Q: A phenylalanine with acidic residues around it marks this site on a putative hypoxanthine phosphoribosyltransferase from Methanosarcinales.

The target sequence is: MRQESLVTKYDYDFENDSIFFYGSNKKYRSSIDLDGIILDIGEDDQIMAIEILDASNRFNLAKEDLRNIKYFEARIEVSEENIRLTMKMSVNKRNKLVDKGLDALGLNSINLPISTQGIELNC

The starting antibody Fv is: VH: QVQLVQSGAEVKKPGASVKVSCKASGYTFTNNAINWMRQAPGQGLEWMGWIRVAPGYETYADKFQGRVTFTLDTSISTAYMELSRLRSDDTAVYYCARGPGHSSYYLEYWGQGTLVTVSS VL: DVVMTQSPLSLPVTLGQPASISCRSSQSLQQSSGKNYLHWYLQKPGQSPQLLIYLGSNRASGVPDRFSGSGSGTDFTLKISRVEAEDVGVYYCMQSVQGRITFGQGTKLEIK

Predicted starting complex, target first:
Amino acid sequence: MRQESLVTKYDYDFENDSIFFYGSNKKYRSSIDLDGIILDIGEDDQIMAIEILDASNRFNLAKEDLRNIKYFEARIEVSEENIRLTMKMSVNKRNKLVDKGLDALGLNSINLPISTQGIELNC
Amino acid sequence: QVQLVQSGAEVKKPGASVKVSCKASGYTFTNNAINWMRQAPGQGLEWMGWIRVAPGYETYADKFQGRVTFTLDTSISTAYMELSRLRSDDTAVYYCARGPGHSSYYLEYWGQGTLVTVSS
Amino acid sequence: DVVMTQSPLSLPVTLGQPASISCRSSQSLQQSSGKNYLHWYLQKPGQSPQLLIYLGSNRASGVPDRFSGSGSGTDFTLKISRVEAEDVGVYYCMQSVQGRITFGQGTKLEIK
């Protein structure tokens, strides 16, 4: 079964300590900040990209570990009032996988329709 | 050192197009968005839009939608702004700028500006 | 579009005295994180704009501590505690709250 709203790549900005998950072929509409996790929203109201600011601190990892992301998933739950984001990430650290999780909650400030979206990336 | 170096001044006639370049150095070009602004003589700053370099998607201010195009040449770390169907009120200094990360929430580094003069 | 209104538009100041510039937005610039997506720039005569304050109150690197930003939501203020000759130029506020940008009209600061 094929997923339609996929991110296919990531980029880690070592200098600014941000991770950018992208690869969706959508036209940009707006962005929403969920406590330092930024969602780029397409004109179809689906997620185009996720940027995680201050990423090494948020995940409690060394910046070097973020160059070795092996798995990422996110679940985005939109209600009338809120957007809830649940993320999991695995990095390869000295030939061992280390798993980390991160949650974010914010207001549905641009009135996205109620939905649930899953995003998964295998590196 | 992060630098944004823009192409030189241009003089154009009404109805023509102009393409301004913005060459980046001192950072990984694909890590940041490039914003474009302009400033007519004696006037304030006006945002034209931005492009995220990776994966190369953009948004334009409504005023410029349909007349402006942002493009990239990542092999030489250069962004381009092309404005078509020029009018005399498009005479301005055009700036590129970038902020931190892939988001464009504030603009730390600015190019030196490119004067485009549109006259008959 | 979010409309940004600065006041005053012209600000003559005596050297060594404080200055204050106001910026008001047509809608809240505060995201659910509590951050205010309001930034301040100075354009000195003949130069490109330079970032002074980001996210409401954070000074950019190399900016003297006589510059401070405050406010939240829709009302923001840039203050200069003691104006120096090098502070002459046009000050702009800028919003970026939903990934699209608008500038205020600018405030021209001059030494009288």

How should I read its variants?

A: Every structure and binding effect here is computed rather than measured. Each trial is compared with the parent sequence, meaning the best design so far. HC and LC are the binder's heavy and light chains, each numbered sequentially.

Q: HC H102 rests on that phenylalanine, target F20, and hydrogen-bonds to target D11 and E51. True or false: HC H102→F makes a weaker binder.

A: False; it is predicted to bind more strongly and becomes the parent sequence. HC F102 lies against target D11, D13, S18, F20 and E51, keeping the backbone hydrogen bond to E51. Broader ring packing seems to outweigh the histidine's lost hydrogen bonds.

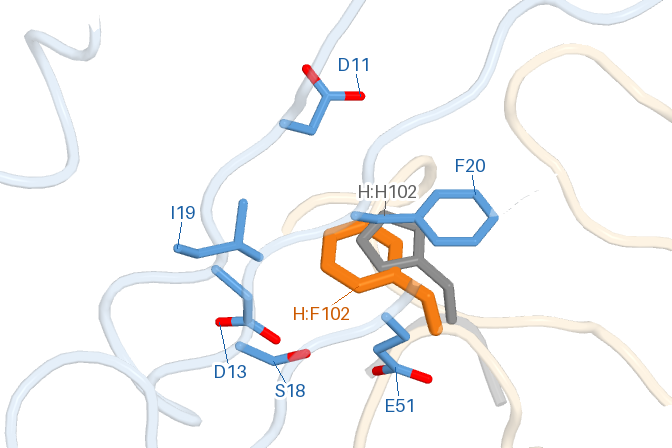
HC H102→F is shown with the old side chain gray, the new one orange, and target residues including D11, D13, S18, F20 and E51 blue. Only one of the repeated predictions is pictured each time, with dashes for its possible hydrogen bonds; only those that persist from model to model count as bonds in the text.

Q: HC R98 has no lasting contact with the target. Could HC R98→K weaken the interaction?

A: Unlikely; predicted binding stays similar, and the parent sequence stands. Lysine keeps the charge and makes no lasting contact either, which probably explains the tie.

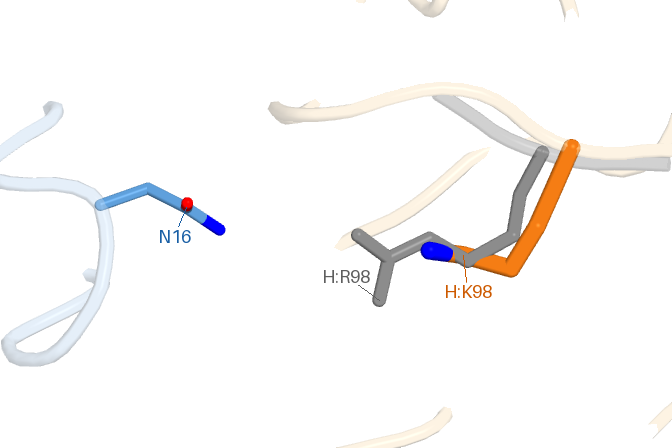
HC R98→K is shown with target N16.

Q: HC W50 leans on target Y28, while HC Y57 touches target F20, Y28 and M48 and hydrogen-bonds to D40. Could HC W50→V/Y57→M boost affinity?

A: No, predicted binding falls sharply, so neither is kept. Valine does not reach the target, and methionine retains only target M48. Removing both rings from around target Y28, along with the bond to D40, is the likely cost, though the substitutions cannot be judged separately.

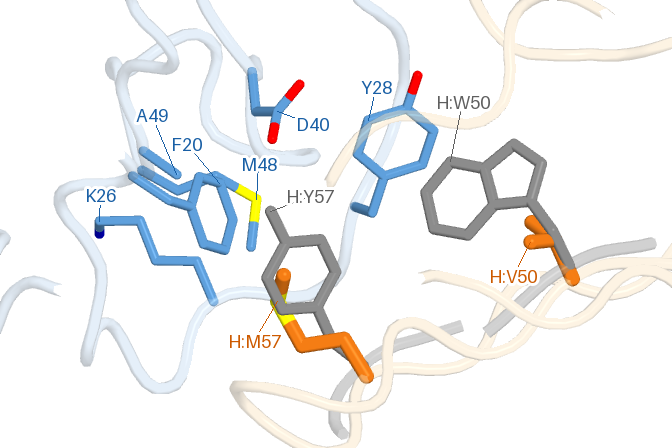
HC W50→V/Y57→M is shown with target F20, Y28, D40 and M48.

Q: HC P55 touches target Y22, and HC F102 covers the patch around target F20. What does HC P55→I/F102→G do to binding strength?

A: Computed binding strength drops steeply, and the pair is discarded. Isoleucine still meets target Y22, but glycine only grazes target N16 and E51, and HC R52 moves its salt bridge from target D40 to E51. Losing the ring and loosening its loop is a plausible cause, although isoleucine may contribute.

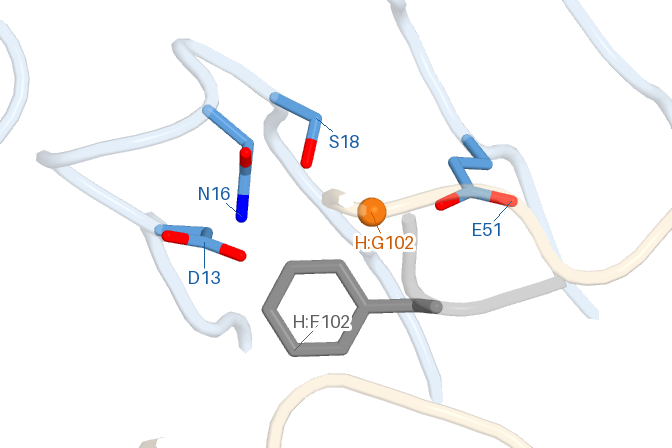
HC F102→G is shown with target D13, N16, S18 and E51, the old binder laid onto the new pose.

Q: HC Y105 touches target I38 and hydrogen-bonds to target S31, while LC Q30 has no stable contact. Which binds more tightly, HC Y105→E/LC Q30→L or the parent sequence?

A: Neither; they are predicted to be about equivalent, so the parent sequence stays. Glutamate still touches target I38, and leucine stays off the interface. The new negative charge lies near target D33, yet the pair shows no net penalty, which the contacts do not readily explain.

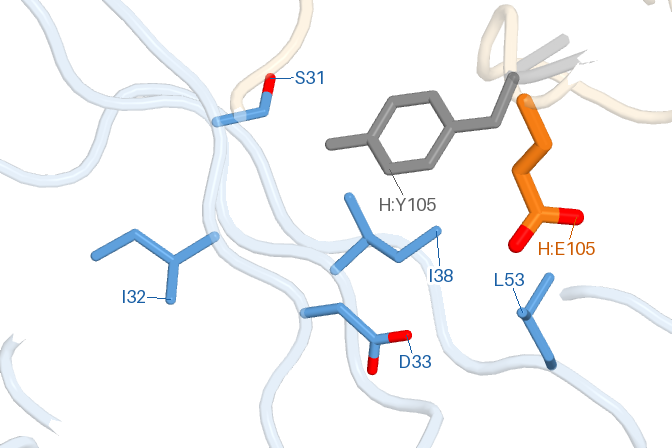
HC Y105→E is shown with target S31, D33 and I38.

Q: HC Y57 bonds to target D40 amid F20, Y28 and M48, and LC Q31 rests against target D33. True or false: HC Y57→F/LC Q31→R weakens binding.

A: True, predicted binding is much weaker, and both are dropped. Phenylalanine keeps target F20 and M48 but loses Y28 and D40, while arginine touches target D33 without forming a salt bridge. The missing hydroxyl is a reasonable suspect, but the arginine could share the blame.

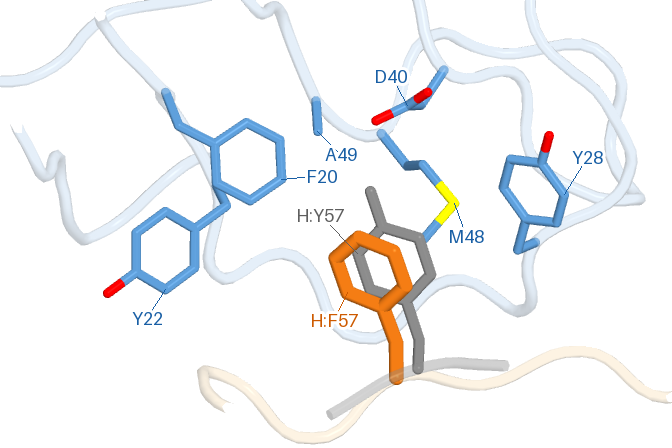
HC Y57→F is shown with target F20, Y28, D40 and M48.

Q: HC W50 meets target Y28, and HC F102 sits among target D11, D13, F20 and E51. Could HC W50→V/F102→D weaken the interaction?

A: Yes, the prediction is far worse, and the parent sequence remains. The variant has no reliably modelled binding position, so its contacts are unknown. Aspartate might be repelled by the acidic patch, and both substitutions remove an aromatic ring.

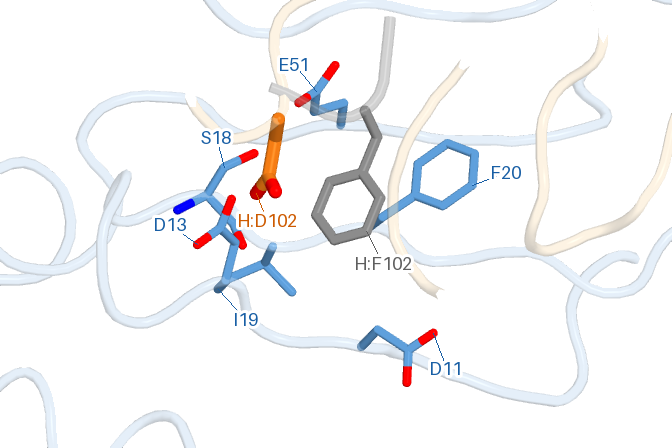
HC F102→D is shown with target D11, D13, F20 and E51, the variant laid onto the earlier design's pose.

Q: LC G56 does not engage the target. Could LC G56→A boost affinity?

A: No, binding is expected to stay level, so glycine stays. The added methyl group also misses the target and presumably has little to influence.

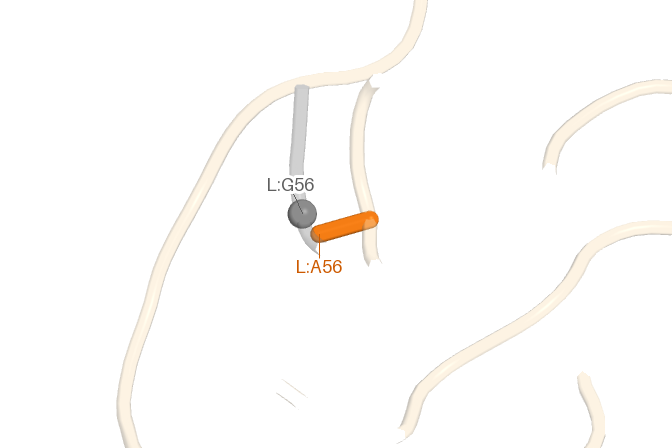
LC G56→A is shown with no target residue close enough to draw.

Q: HC N31 touches target D13, while LC Q30 has no regular partner on the target. What is the impact of HC N31→K/LC Q30→L?

A: Predicted binding strength increases, and both enter the parent sequence. HC K31 keeps target D13 and adds a salt bridge to D11 and a hydrogen bond to the Y12 backbone, though HC S103 loses its backbone bond to target E51. A long, positive side chain suits this acidic edge. Since LC L30 makes no contact, lysine is the likelier contributor, but it is not tested alone.

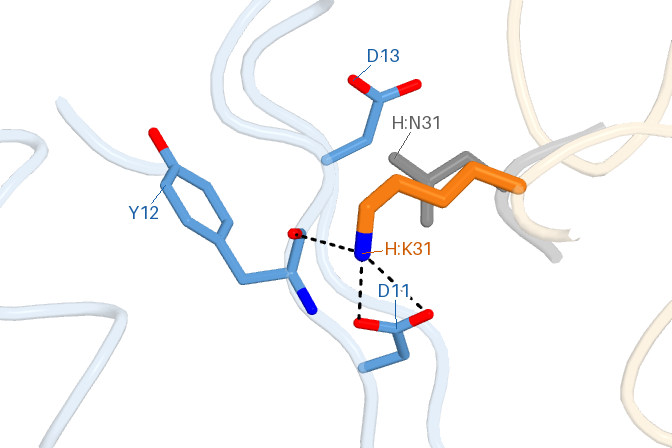
HC N31→K is shown with target D11, Y12 and D13.

Q: LC S32 now hydrogen-bonds to the backbone of target D33 and D35. Which binds more tightly, LC S32→K or the parent sequence?

A: The parent sequence does, by prediction, and it is retained. Lysine trades those bonds for contact with target L105, and neighbouring LC S33 loses its hydrogen bond to target D33. Despite the nearby acids, this spot seems to need a close fit more than a positive charge.

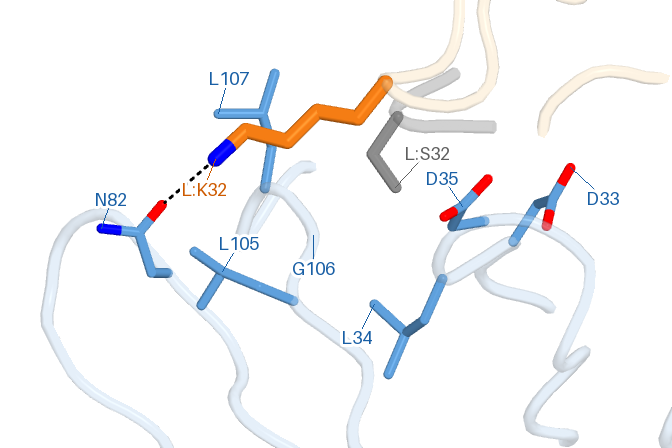
LC S32→K is shown with target D33, D35 and L105.

Q: HC P55 lies against target F20 and Y22, and HC Y105 by now has no persistent contact. True or false: HC P55→A/Y105→L makes a weaker binder.

A: False; modelled binding strengthens, and both join the parent sequence. HC A55 keeps both target rings, HC A54 now touches them too, and HC L105 settles against target I38. Removing proline may let the loop sit better, while leucine suits a nonpolar partner. Either or both could account for the gain.

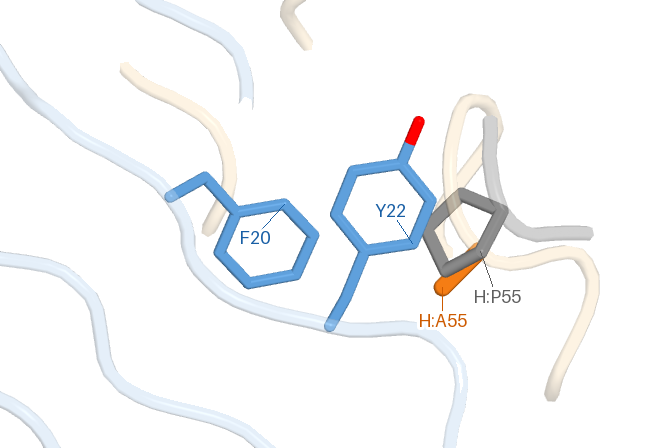
HC P55→A is shown with target F20 and Y22.

Q: HC Y57 touches target Y28 and M48 and bonds to D40, while LC G99 only brushes target Y28 and S31. Could HC Y57→W/LC G99→W weaken the interaction?

A: Yes, it is predicted to, so neither is adopted. HC W57 spreads over target F20, Y28, D40, M48 and A49, and LC W99 reaches target S31, I32, D33 and I38. However, the hydrogen bond to target D40 disappears, as do the backbone bonds from HC F102 and S103 to target E51. The extra bulk may push these polar partners out of alignment.

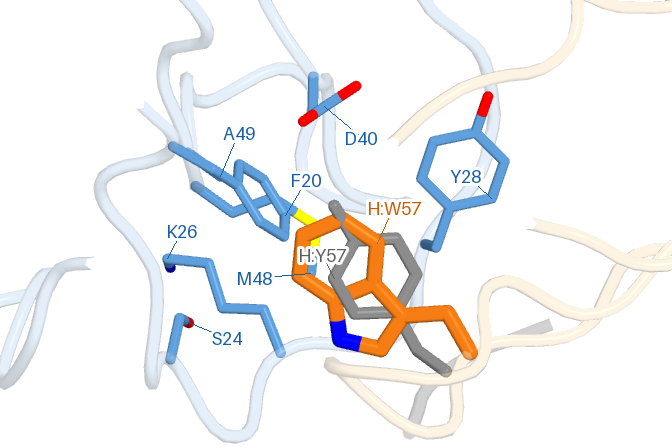
HC Y57→W is shown with target F20, Y28, D40, M48 and A49.

Q: HC F102 contacts target D11, D13, F20 and E51, and LC G99 skims target Y28 and S31. Could HC F102→I/LC G99→R boost affinity?

A: No, computed binding is greatly reduced, and the parent sequence holds. Isoleucine keeps only target F20 and E51, without the backbone bond. LC R99 touches target I38 and forms a salt bridge with D40, while HC L105 loses target I38. A branched side chain may cover less than the flat ring, and arginine may crowd out the leucine, but their shares are unclear.

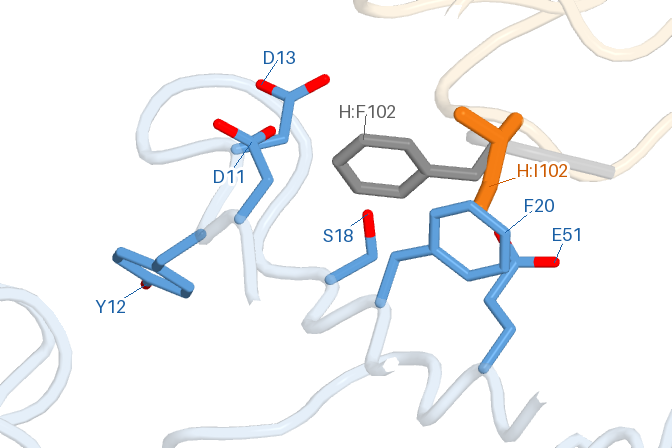
HC F102→I is shown with target D11, D13, F20 and E51.

Q: HC N32 has no firm contact, and HC E58 hardly reaches target Y28. How does HC N32→Y/E58→W affect binding strength?

A: Predicted strength is essentially unaffected, so neither carries forward. HC Y32 hydrogen-bonds to target D13 and N16, HC W58 remains peripheral, and HC A54 loses target Y22. The new bonds may do little more than replace bonds to water.

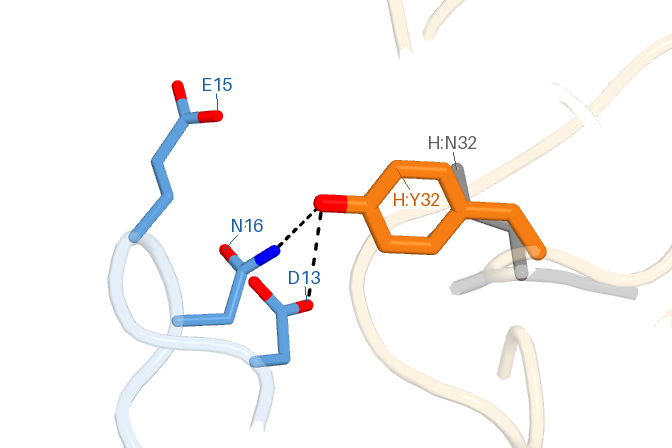
HC N32→Y is shown with target D13, E15 and N16.

Q: LC S32 now sits loosely by target D33 to D35, L105 and G106, while LC S33 bonds to target D33 and touches D35. Which binds more tightly, LC S32→R/S33→T or the parent sequence?

A: The parent sequence is predicted to, and both serines stay. Arginine lies against target L105 and bonds to its backbone, while threonine keeps target D35 but lacks the bond to D33. As with lysine, a long side chain at LC 32 may disturb its neighbour, though threonine could be responsible here.

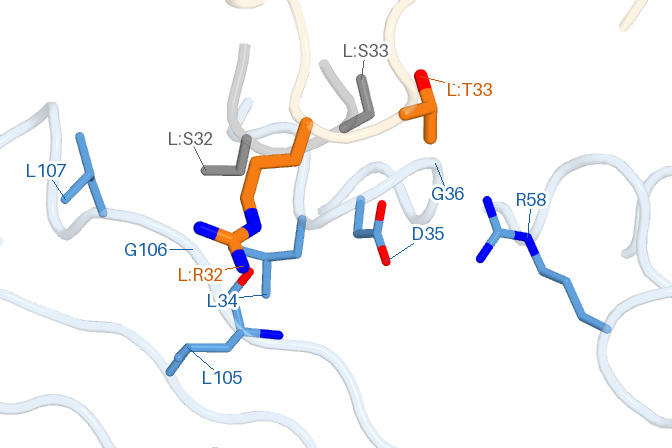
LC S32→R/S33→T is shown with target D35, L105 and G106.

Q: Which design comes out best overall?

A: It carries HC N31→K/P55→A/H102→F/Y105→L and LC Q30→L. It is predicted to bind far better than the start, with a confidently modelled interface.

Its sequence is: VH: QVQLVQSGAEVKKPGASVKVSCKASGYTFTKNAINWMRQAPGQGLEWMGWIRVAAGYETYADKFQGRVTFTLDTSISTAYMELSRLRSDDTAVYYCARGPGFSSLYLEYWGQGTLVTVSS VL: DVVMTQSPLSLPVTLGQPASISCRSSQSLLQSSGKNYLHWYLQKPGQSPQLLIYLGSNRASGVPDRFSGSGSGTDFTLKISRVEAEDVGVYYCMQSVQGRITFGQGTKLEIK

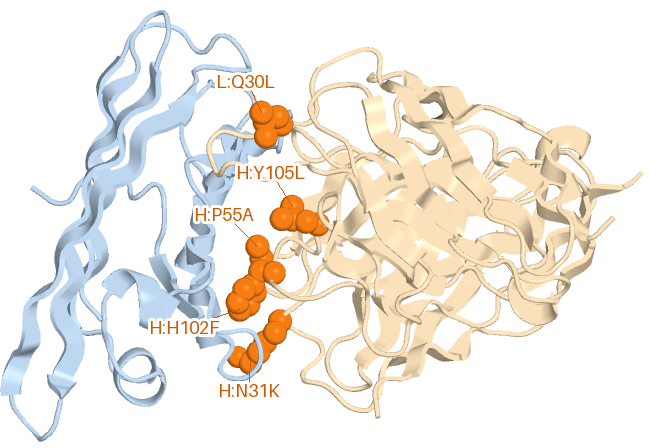
The whole final complex is shown with the target pale blue, the binder pale orange, and side chains that differ from the start as orange spheres.

Q: What does this target want from a binder?

A: The predictions favor rings against its exposed strands, with well-placed polar partners for its acids. The clearest case is phenylalanine at HC 102, against target F20 and E51. Paired substitutions also point to tryptophan at HC 50 on target Y28, and tyrosine at HC 57, whose hydroxyl can reach target D40.

Around these, the favored design has alanines at HC 54 and 55 against target F20 and Y22, and leucine at HC 105 on target I38. HC K31 and R52 pair with target D11 and D40, respectively. HC S103 hydrogen-bonds to target E51, LC S33 and Y37 to target D33, and the LC Q98 backbone to target Y28, S30 and S31.

The predictions argue against long, positive side chains at LC 32. With less certainty, because the substitutions come in pairs, they also disfavor glycine, aspartate or isoleucine at HC 102, valine at HC 50, and methionine, phenylalanine or tryptophan at HC 57. The same goes for bulk at LC 99, where added contact comes with losses elsewhere in the interface.